Editing a nanobody against CutA

An aspartate in a loop of the target, the divalent-cation tolerance protein CutA from Planctomycetota, meets all three CDRs of the starting nanobody.

Target sequence: MTQPTDVLVCLTTVADQQQARAIAQALLERRVAACVQIDAPIESHYCWEGRVCCEPEYRLVIKTAAGQQGRLKQTLRELHPYDVPQIVILQSVDIDPDYASWVNDQTS

Starting nanobody: QVQLVETGGGLVQPGGSLRLSCTASGFLSRLPSMNWVRQAPGKGLEWLSRISRGGLFIKYADSVKGRFTISRDNAKNTLYLQMNSLQPDDTAVYFCARLREGPNGHISPADSWGQGTQVTVSS

Here is the predicted structure of the unmutated complex.
């Protein structure tokens, strides 16, 4: 397991694919993420003002080193089109050591 | 809680330019997504433009696309609207407004408005 970094997975969503691509490019250019995967469209079901809503969204799955957590959160909040963005960060419990090394190299 | 003040309005000839500013005060954090809206005499409100918190995403109404440019300076908590090629039908009171986009892309009703600044385009 690579020290000083473990890999984090950050999940967020946006309303259209072009927004997702713009965020992915910006995160990679700033080296706060090693890889950003954009899912096929998903349906988000939620309650808003007493109503059940269903809206299409695009999910970003972001891989970064644990040491980049603060920078990633701040950057994503600044870039994100939503004022209250869905940002959820997951800590890995295990990681392939070669992959962890690659993620660290891409975010150094 | 948030106070918005628009400035930069005035009288301008057709084809002229103006730059509007909106300065925010009385809030605890950086301004969220911000919008420009106008109201022509005897008409309803017309949304013109929106800029995201960090400035990465910008949208314009078709009526102003190519002539108006929205921008922001987050260090000064200031929103701008550069208006070029002004025409008489751009005559209106111009407002900055906060309309927040929530976690799934829904837009909340405006929760903050400025007092507006008058723009008059005539010869």
């Amino acid at each position: 397991m690579t020290q000083p970094t473990d890999v984090l997975v950050c999940l967020t969503t946006v309303a259209d694919q072009q927004q997702a691509r713009a965020i992915a490019q910006a995160l990679l250019e700033r080296r706060v993420a090693a890889c950003v995967q954009i899912d096929a469209p998903i349906e988000s079901h939620y309650c808003w003002e007493g109503r059940v809503c269903c809206e299409p969204e695009y999910r970003l799955v972001i891989k970064t080193a644990a040491g980049q957590q603060g920078r990633l959160k701040q950057t994503l909040r600044e870039l994100h089109p939503y004022d209250v963005p869905q940002i959820v960060i997951l800590q890995s419990v295990d990681i392939d050591p070669d992959y962890a090394s690659w993620v660290n190299d891409q975010t150094s | 809680q948030v106070q918005l003040v628009e400035t930069g309005g005035g009288l301008v000839q057709p084809g002229g330019s103006l730059r509007l500013s909106c300065t925010a005060s009385g809030f605890l954090s950086r301004l969220p997504s911000m919008n420009w809206v106008r109201q022509a005499p005897g008409k309803g409100l017309e949304w013109l433009s929106r800029i995201s918190r960090g400035g990465l995403f910008i949208k314009y109404a078709d009526s102003v696309k190519g002539r108006f440019t929205i921008s922001r300076d987050n260090a000064k908590n200031t929103l701008y609207l550069q208006m070029n090629s002004l025409q008489p039908d751009d005559t209106a009171v111009y407002f900055c407004a906060r309309l927040r986009e929530g976690p799934n892309g829904h837009i909340s009703p405006a929760d903050s408005w400025g007092q507006g600044t008058q723009v008059t385009v005539s010869s």

That aspartate is Asp83. On one side, CDR2 covers a helical patch around target Ala22, Ile23 and Leu79; on the other, CDR3 reaches the target's strand residues Tyr46 and Trp48. Numbering is sequential along each chain, not by an antibody scheme. Edited residues are always the binder's, and the partners they touch are the target's. Every structure and binding effect here is computed rather than measured.

The first candidate is Gly54Asp + Asn104Ser. Gly54 makes a backbone hydrogen bond with Glu78, while Asn104 rests on Tyr46 and hydrogen-bonds to Glu57. Predicted affinity decreases sharply, and no reliable pose emerges to show why.

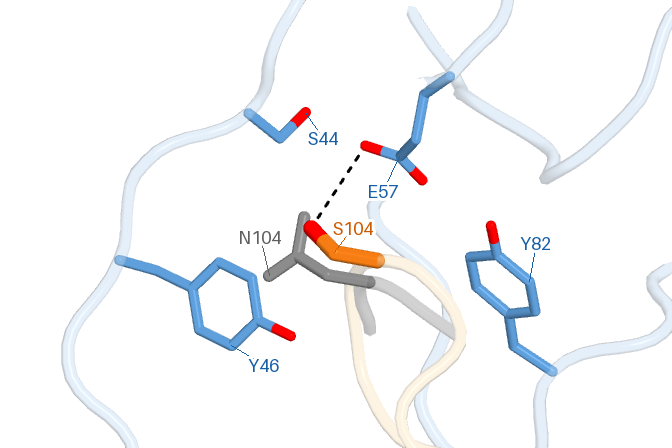
Asn104Ser near target Tyr46 and Glu57, with the old side chain gray, the new one orange and target residues blue. Throughout, dashed lines are the polar contacts of just the one model drawn; the text goes by what most predictions agree on, which may be fewer bonds.

Gly54His + Phe57Gln + Gly102Tyr changes that same glycine, the ring lying across Gln19, Ala22, Ile23 and Pro81, and a glycine grazing Tyr82 and Val84. It comes out far behind in the prediction. Its placement is uncertain, but glutamine plausibly suits the largely nonpolar patch poorly.

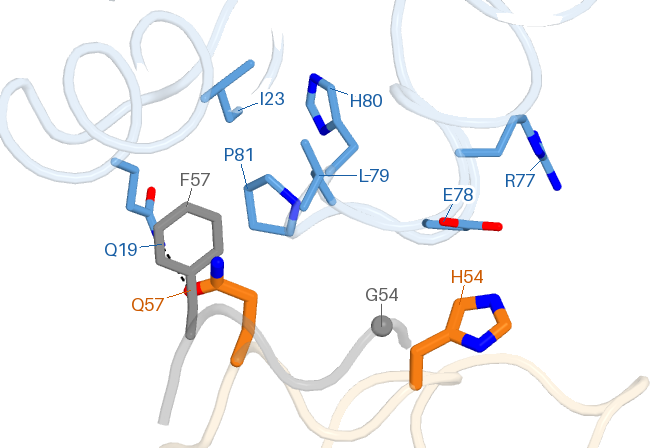
Phe57Gln and Gly54His near target Gln19, Ile23 and Glu78.

In Arg50Ser + Leu99Tyr + Pro103Thr, the original arginine forms a salt bridge with Asp83, the leucine brushes Asp83, and the proline sits against Val84. The candidate is predicted to bind more weakly. Without a dependable pose, losing the bridge is only a suspected cause.

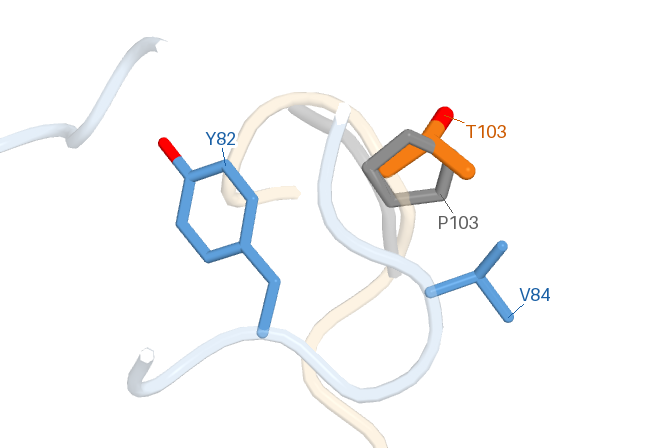
Pro103Thr beside target Tyr82 and Val84.

Arg50Ser + Leu56Arg pairs the same arginine edit with a change to the leucine touching Leu79. This is predicted to be very damaging. The geometry is unresolved, though removing a paired charge and putting another beside nonpolar surface could both hurt.

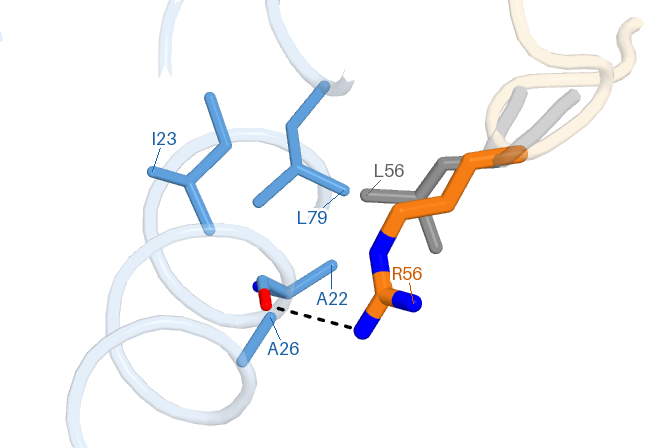
Leu56Arg near target Ala22, Ala26 and Leu79.

Leu56Ile + Phe57Ile + His106Ile alters both residues on the helical patch and the histidine against Trp48. Predicted affinity decreases steeply. No convincing pose results; branched isoleucines may cover these surfaces less well.

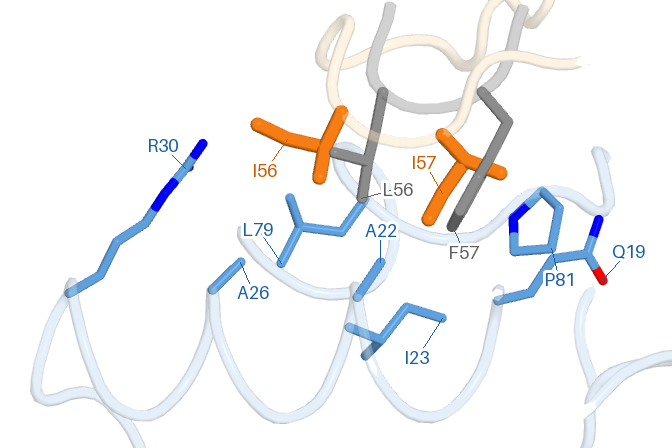
Phe57Ile and Leu56Ile near target Ile23, Leu79 and Pro81.

Leu56Phe + His106Gln revisits the contacts with Leu79 and Trp48. It comes out ahead in the prediction and replaces the start as the working design. Phe56 reaches Ala22 and Ala26 as well as Leu79, and Gln106 stays on Trp48. The ring probably fills space above the small alanines, although neither edit is tested alone.

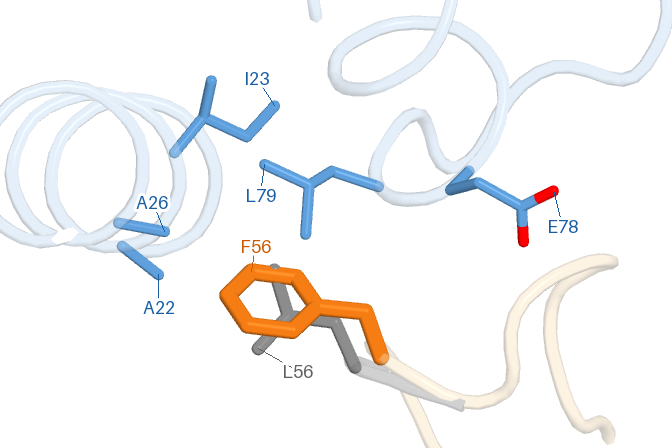
Leu56Phe with target Ala22, Ala26 and Leu79.

Arg30Asn + Ser52Met + Ser108Arg replaces a salt-bridge partner of Glu78, a serine skimming His80 and Pro81, and another skimming Trp48. Binding is predicted to be much weaker. The complex cannot be placed confidently, so crowding where the serines were remains a guess.

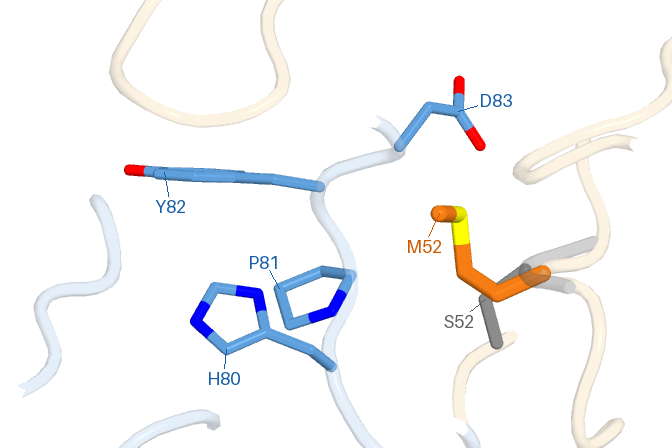
Ser52Met, laid onto the earlier design's pose, near target His80 and Pro81.

Next is Arg53Phe + Glu101Tyr + Gly102Tyr. Arg53 hydrogen-bonds to the backbones of Arg77 and Asp83. Glu101 lies on Tyr82 and pairs its backbone with Asp83 and Val84, while Gly102 makes little contact. The set comes out far behind in the prediction. Tyr101 keeps the pairing and Tyr102 meets Trp48 and Val84, but Phe53 merely leans on Glu78, and the salt bridges from binder Arg30 and Arg50 disappear. Added packing apparently cannot replace those polar links.

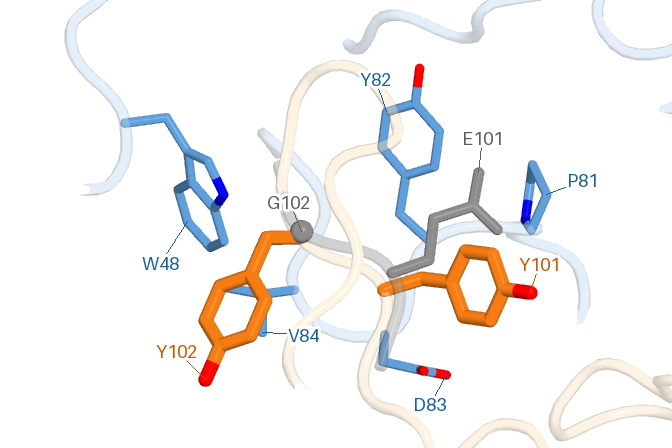
Glu101Tyr and Gly102Tyr with target Trp48, Tyr82 and Val84.

Glu101Asp + Gly102Arg + Asn104Ser edits the CDR3 stretch running from target Tyr82 to Tyr46 and Glu57. Predicted affinity decreases. Arg102 forms a salt bridge with Glu55 and Ser104 finds new hydrogen bonds, but the backbone pairing goes, as do the side-chain links from binder Ser33 and Arg50 to Asp83. Asp101 sits close to Asp83, suggesting repulsion.

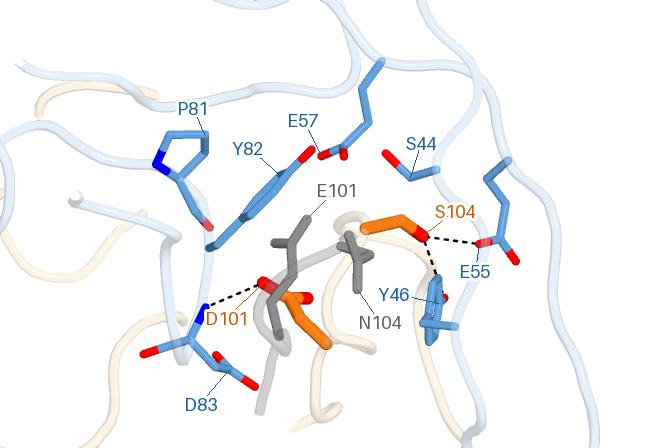
Glu101Asp and Asn104Ser with target Tyr46, Glu55 and Asp83.

Leu31Asp + Glu101Met + Asn104Gly changes a leucine with no steady partner, the glutamate on Tyr82 and the asparagine bonded to Glu57. It is predicted to bind more tightly and becomes the working design. Met101 retains the backbone pairing, Gly104 bonds through its backbone to Tyr46, and Asp31 has no consistent contact here. Binder Pro103 and Ser108 engage Trp48, though binder Arg30 loses Glu78. Removing negative charge near Asp83 may help.

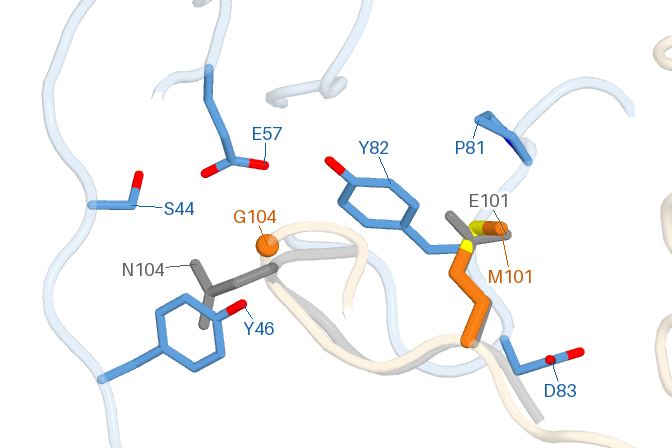
Glu101Met and Asn104Gly with target Tyr46, Tyr82 and Asp83.

Phe57Glu + Met101Ile swaps the ring on the helical patch and the methionine on Tyr82. The pair is predicted to be severely damaging. Ile101 preserves its predecessor's contacts, whereas Glu57 hydrogen-bonds to Gln19 but abandons Ala22, Ile23 and Leu79. Binder Arg50 and Gly54 also lose their polar links. Lost hydrophobic coverage seems the likeliest cause.

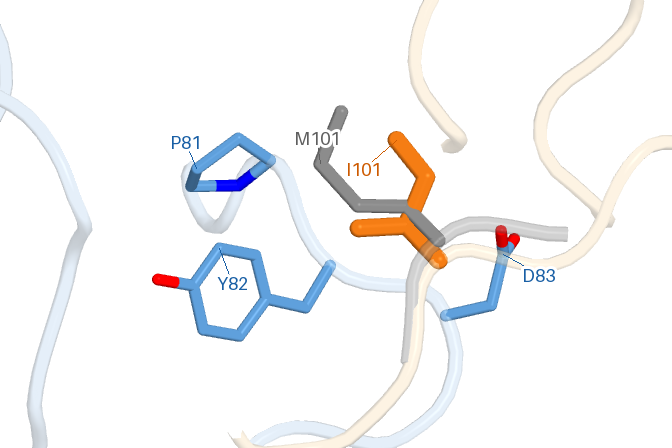
Met101Ile beside target Pro81, Tyr82 and Asp83.

With Phe57Leu + Leu99Ile + Gly104Arg, the same ring changes alongside the leucine brushing Asp83 and the glycine bonded to Tyr46. Predicted affinity decreases greatly, and the pose is too uncertain to assign blame.

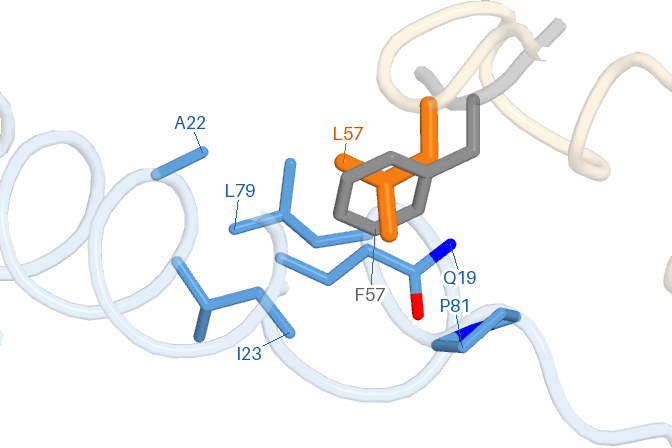
Phe57Leu near target Ala22, Ile23 and Leu79.

Ser29Phe + Pro32Tyr + Arg100Ile replaces a serine without a regular partner, a proline now only grazing Asp83, and an arginine now against Trp48. This is predicted to be advantageous, and all three edits enter the working design. Their own contacts hardly change. Binder Arg53 gains Glu78 and Gln106 gains Tyr46, while Gly54 loses its backbone bond. Isoleucine may suit the tryptophan's nonpolar face, but the contacts offer no clear explanation.

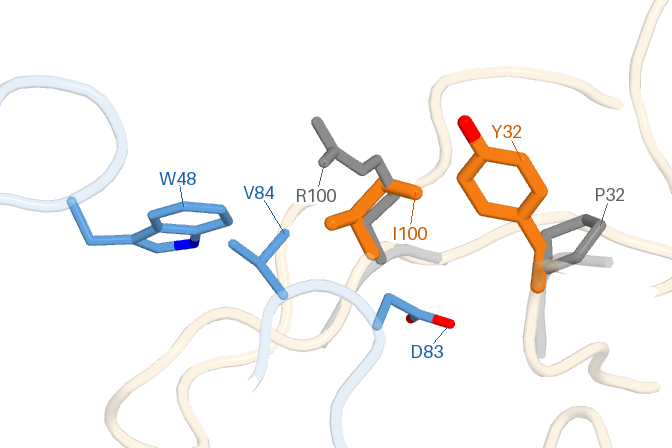
Arg100Ile and Pro32Tyr with target Trp48, Asp83 and Val84.

Phe56Tyr + Ser108Val alters the ring over Ala22, Ala26 and Leu79 and a serine hydrogen-bonded to Trp48 and Glu49. It comes out behind in the prediction. Tyr56 bonds to the Ala22 backbone but leaves Ala26, and Val108 touches Trp48 without hydrogen bonding. Either trade could be responsible.

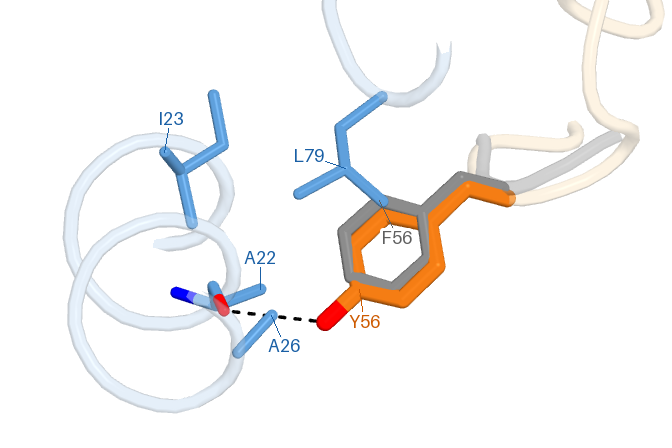
Phe56Tyr with target Ala22, Ala26 and Leu79.

In Ser33His + Gly102Met + Gly104Tyr, the outgoing serine hydrogen-bonds to Asp83, and the glycines lie by Trp48 and Tyr46, respectively. The candidate is predicted to bind far more weakly. There is no trustworthy pose, but these bulky replacements may lack room.

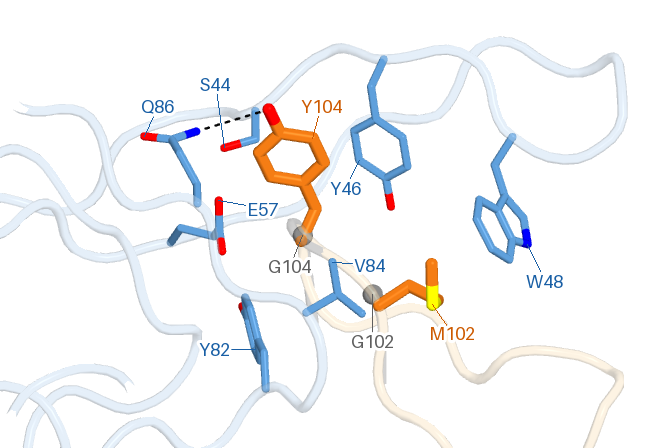
Gly104Tyr and Gly102Met near target Tyr46, Trp48 and Val84.

Asp31Lys + Ile100Phe + Met101Val changes an aspartate that now forms a salt bridge with Arg77, plus the residues on Trp48 and Tyr82. Predicted affinity decreases markedly. Phe100 adds contact with Asp83 and Val84 and Val101 keeps the backbone pairing, but the bridge is gone and binder Gly104 releases Tyr46. Charge reversal near Arg77 is a reasonable suspect.

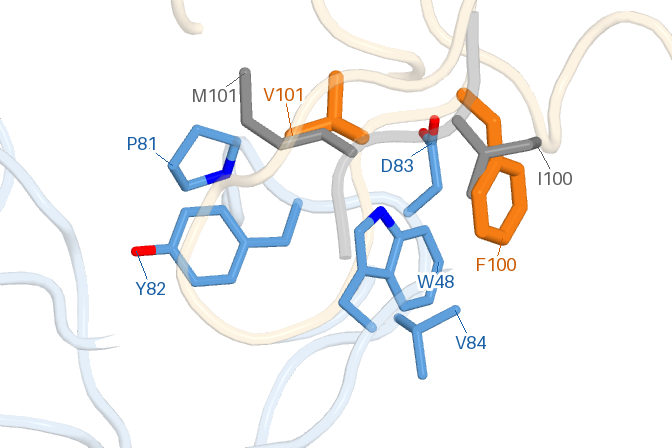
Met101Val and Ile100Phe with target Trp48, Tyr82 and Asp83.

Phe57Leu + Gln106Ala edits the ring spanning the helical patch and a glutamine touching Tyr46, Trp48 and Cys53 and hydrogen-bonding to Glu55. The prediction puts it far behind. Leu57 misses Ala22 and Leu79, and Ala106 misses Cys53 and Glu55. Both side chains appear too small for their surfaces.

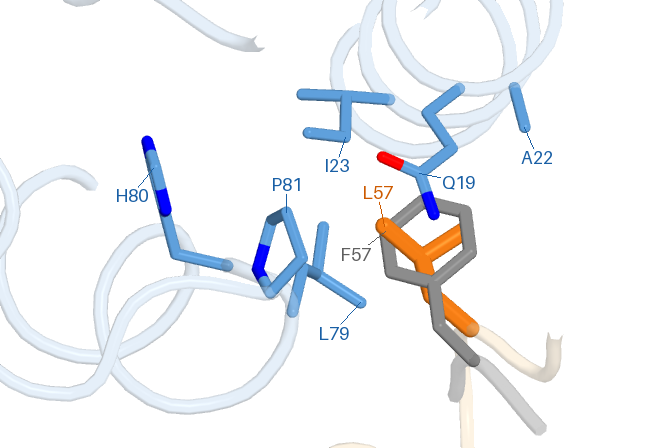
Phe57Leu with target Gln19, Ile23, Leu79 and Pro81.

Asp31Ser + Arg53Lys replaces the salt-bridge partner of Arg77 and the arginine bonded to the backbones of Arg77, Tyr82 and Asp83. This is predicted to be damaging. Ser31 loses the bridge, and Lys53 bonds to the His80 and Tyr82 backbones. Lysine probably cannot span the same carbonyls as arginine's broad guanidinium group.

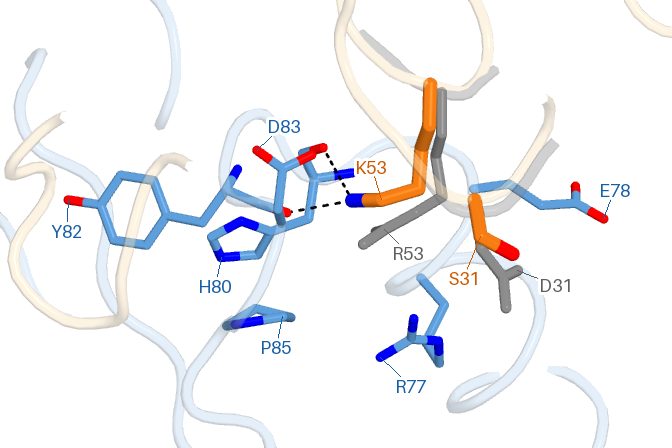
Arg53Lys and Asp31Ser with target Arg77, His80, Tyr82 and Asp83.

Phe56Ile + Gly102Leu + Gly104Met changes the ring over the alanines and the glycines by Trp48 and Tyr46. Predicted affinity decreases. Leu102 meets Trp48 and Val84, and Met104 meets Ser44, Tyr46 and Glu57, but Ile56 retains only Leu79, and binder Ile100 and Pro103 leave Trp48. The added bulk may simply displace existing contacts.

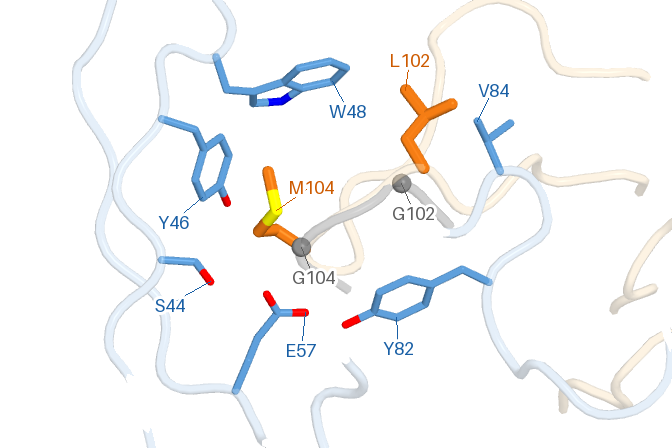
Gly104Met and Gly102Leu with target Tyr46, Trp48 and Glu57.

The best design overall carries Ser29Phe + Leu31Asp + Pro32Tyr + Leu56Phe + Arg100Ile + Glu101Met + Asn104Gly + His106Gln. It comes out far ahead of the start in the prediction, with moderate confidence in the modelled interface.

Final nanobody: QVQLVETGGGLVQPGGSLRLSCTASGFLFRDYSMNWVRQAPGKGLEWLSRISRGGFFIKYADSVKGRFTISRDNAKNTLYLQMNSLQPDDTAVYFCARLIMGPGGQISPADSWGQGTQVTVSS

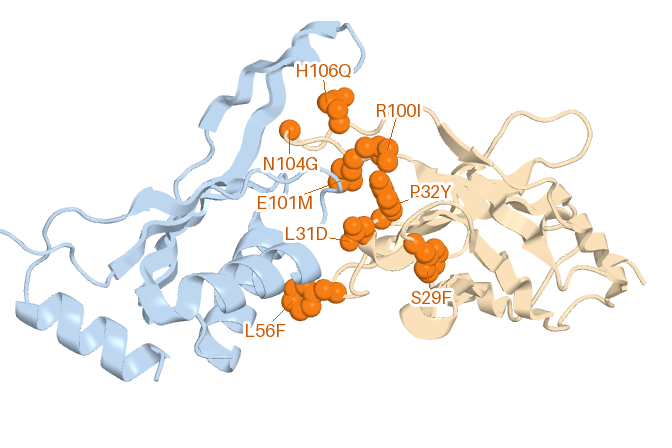
The whole final complex, with the target pale blue, the binder pale orange and side chains that differ from the start as orange spheres.

Because the edits come in groups, preferences at single positions are inferences. The predictions favor a binder that holds target Asp83 and its loop with Ser33, Arg50, Arg53 and the backbone of an uncharged Met101, while binder Asp31 pairs with target Arg77. On the helical patch they favor phenylalanines at binder positions 56 and 57. Around target Tyr46 and Trp48, they favor packing from binder Ile100 and Pro103, hydrogen bonds from Gln106 and Ser108, and glycines at 102 and 104. They disfavor smaller or charged residues on the helical patch, an acid close to Asp83, bulk at those glycines, and extra packing bought at the cost of the polar links to the aspartate's loop.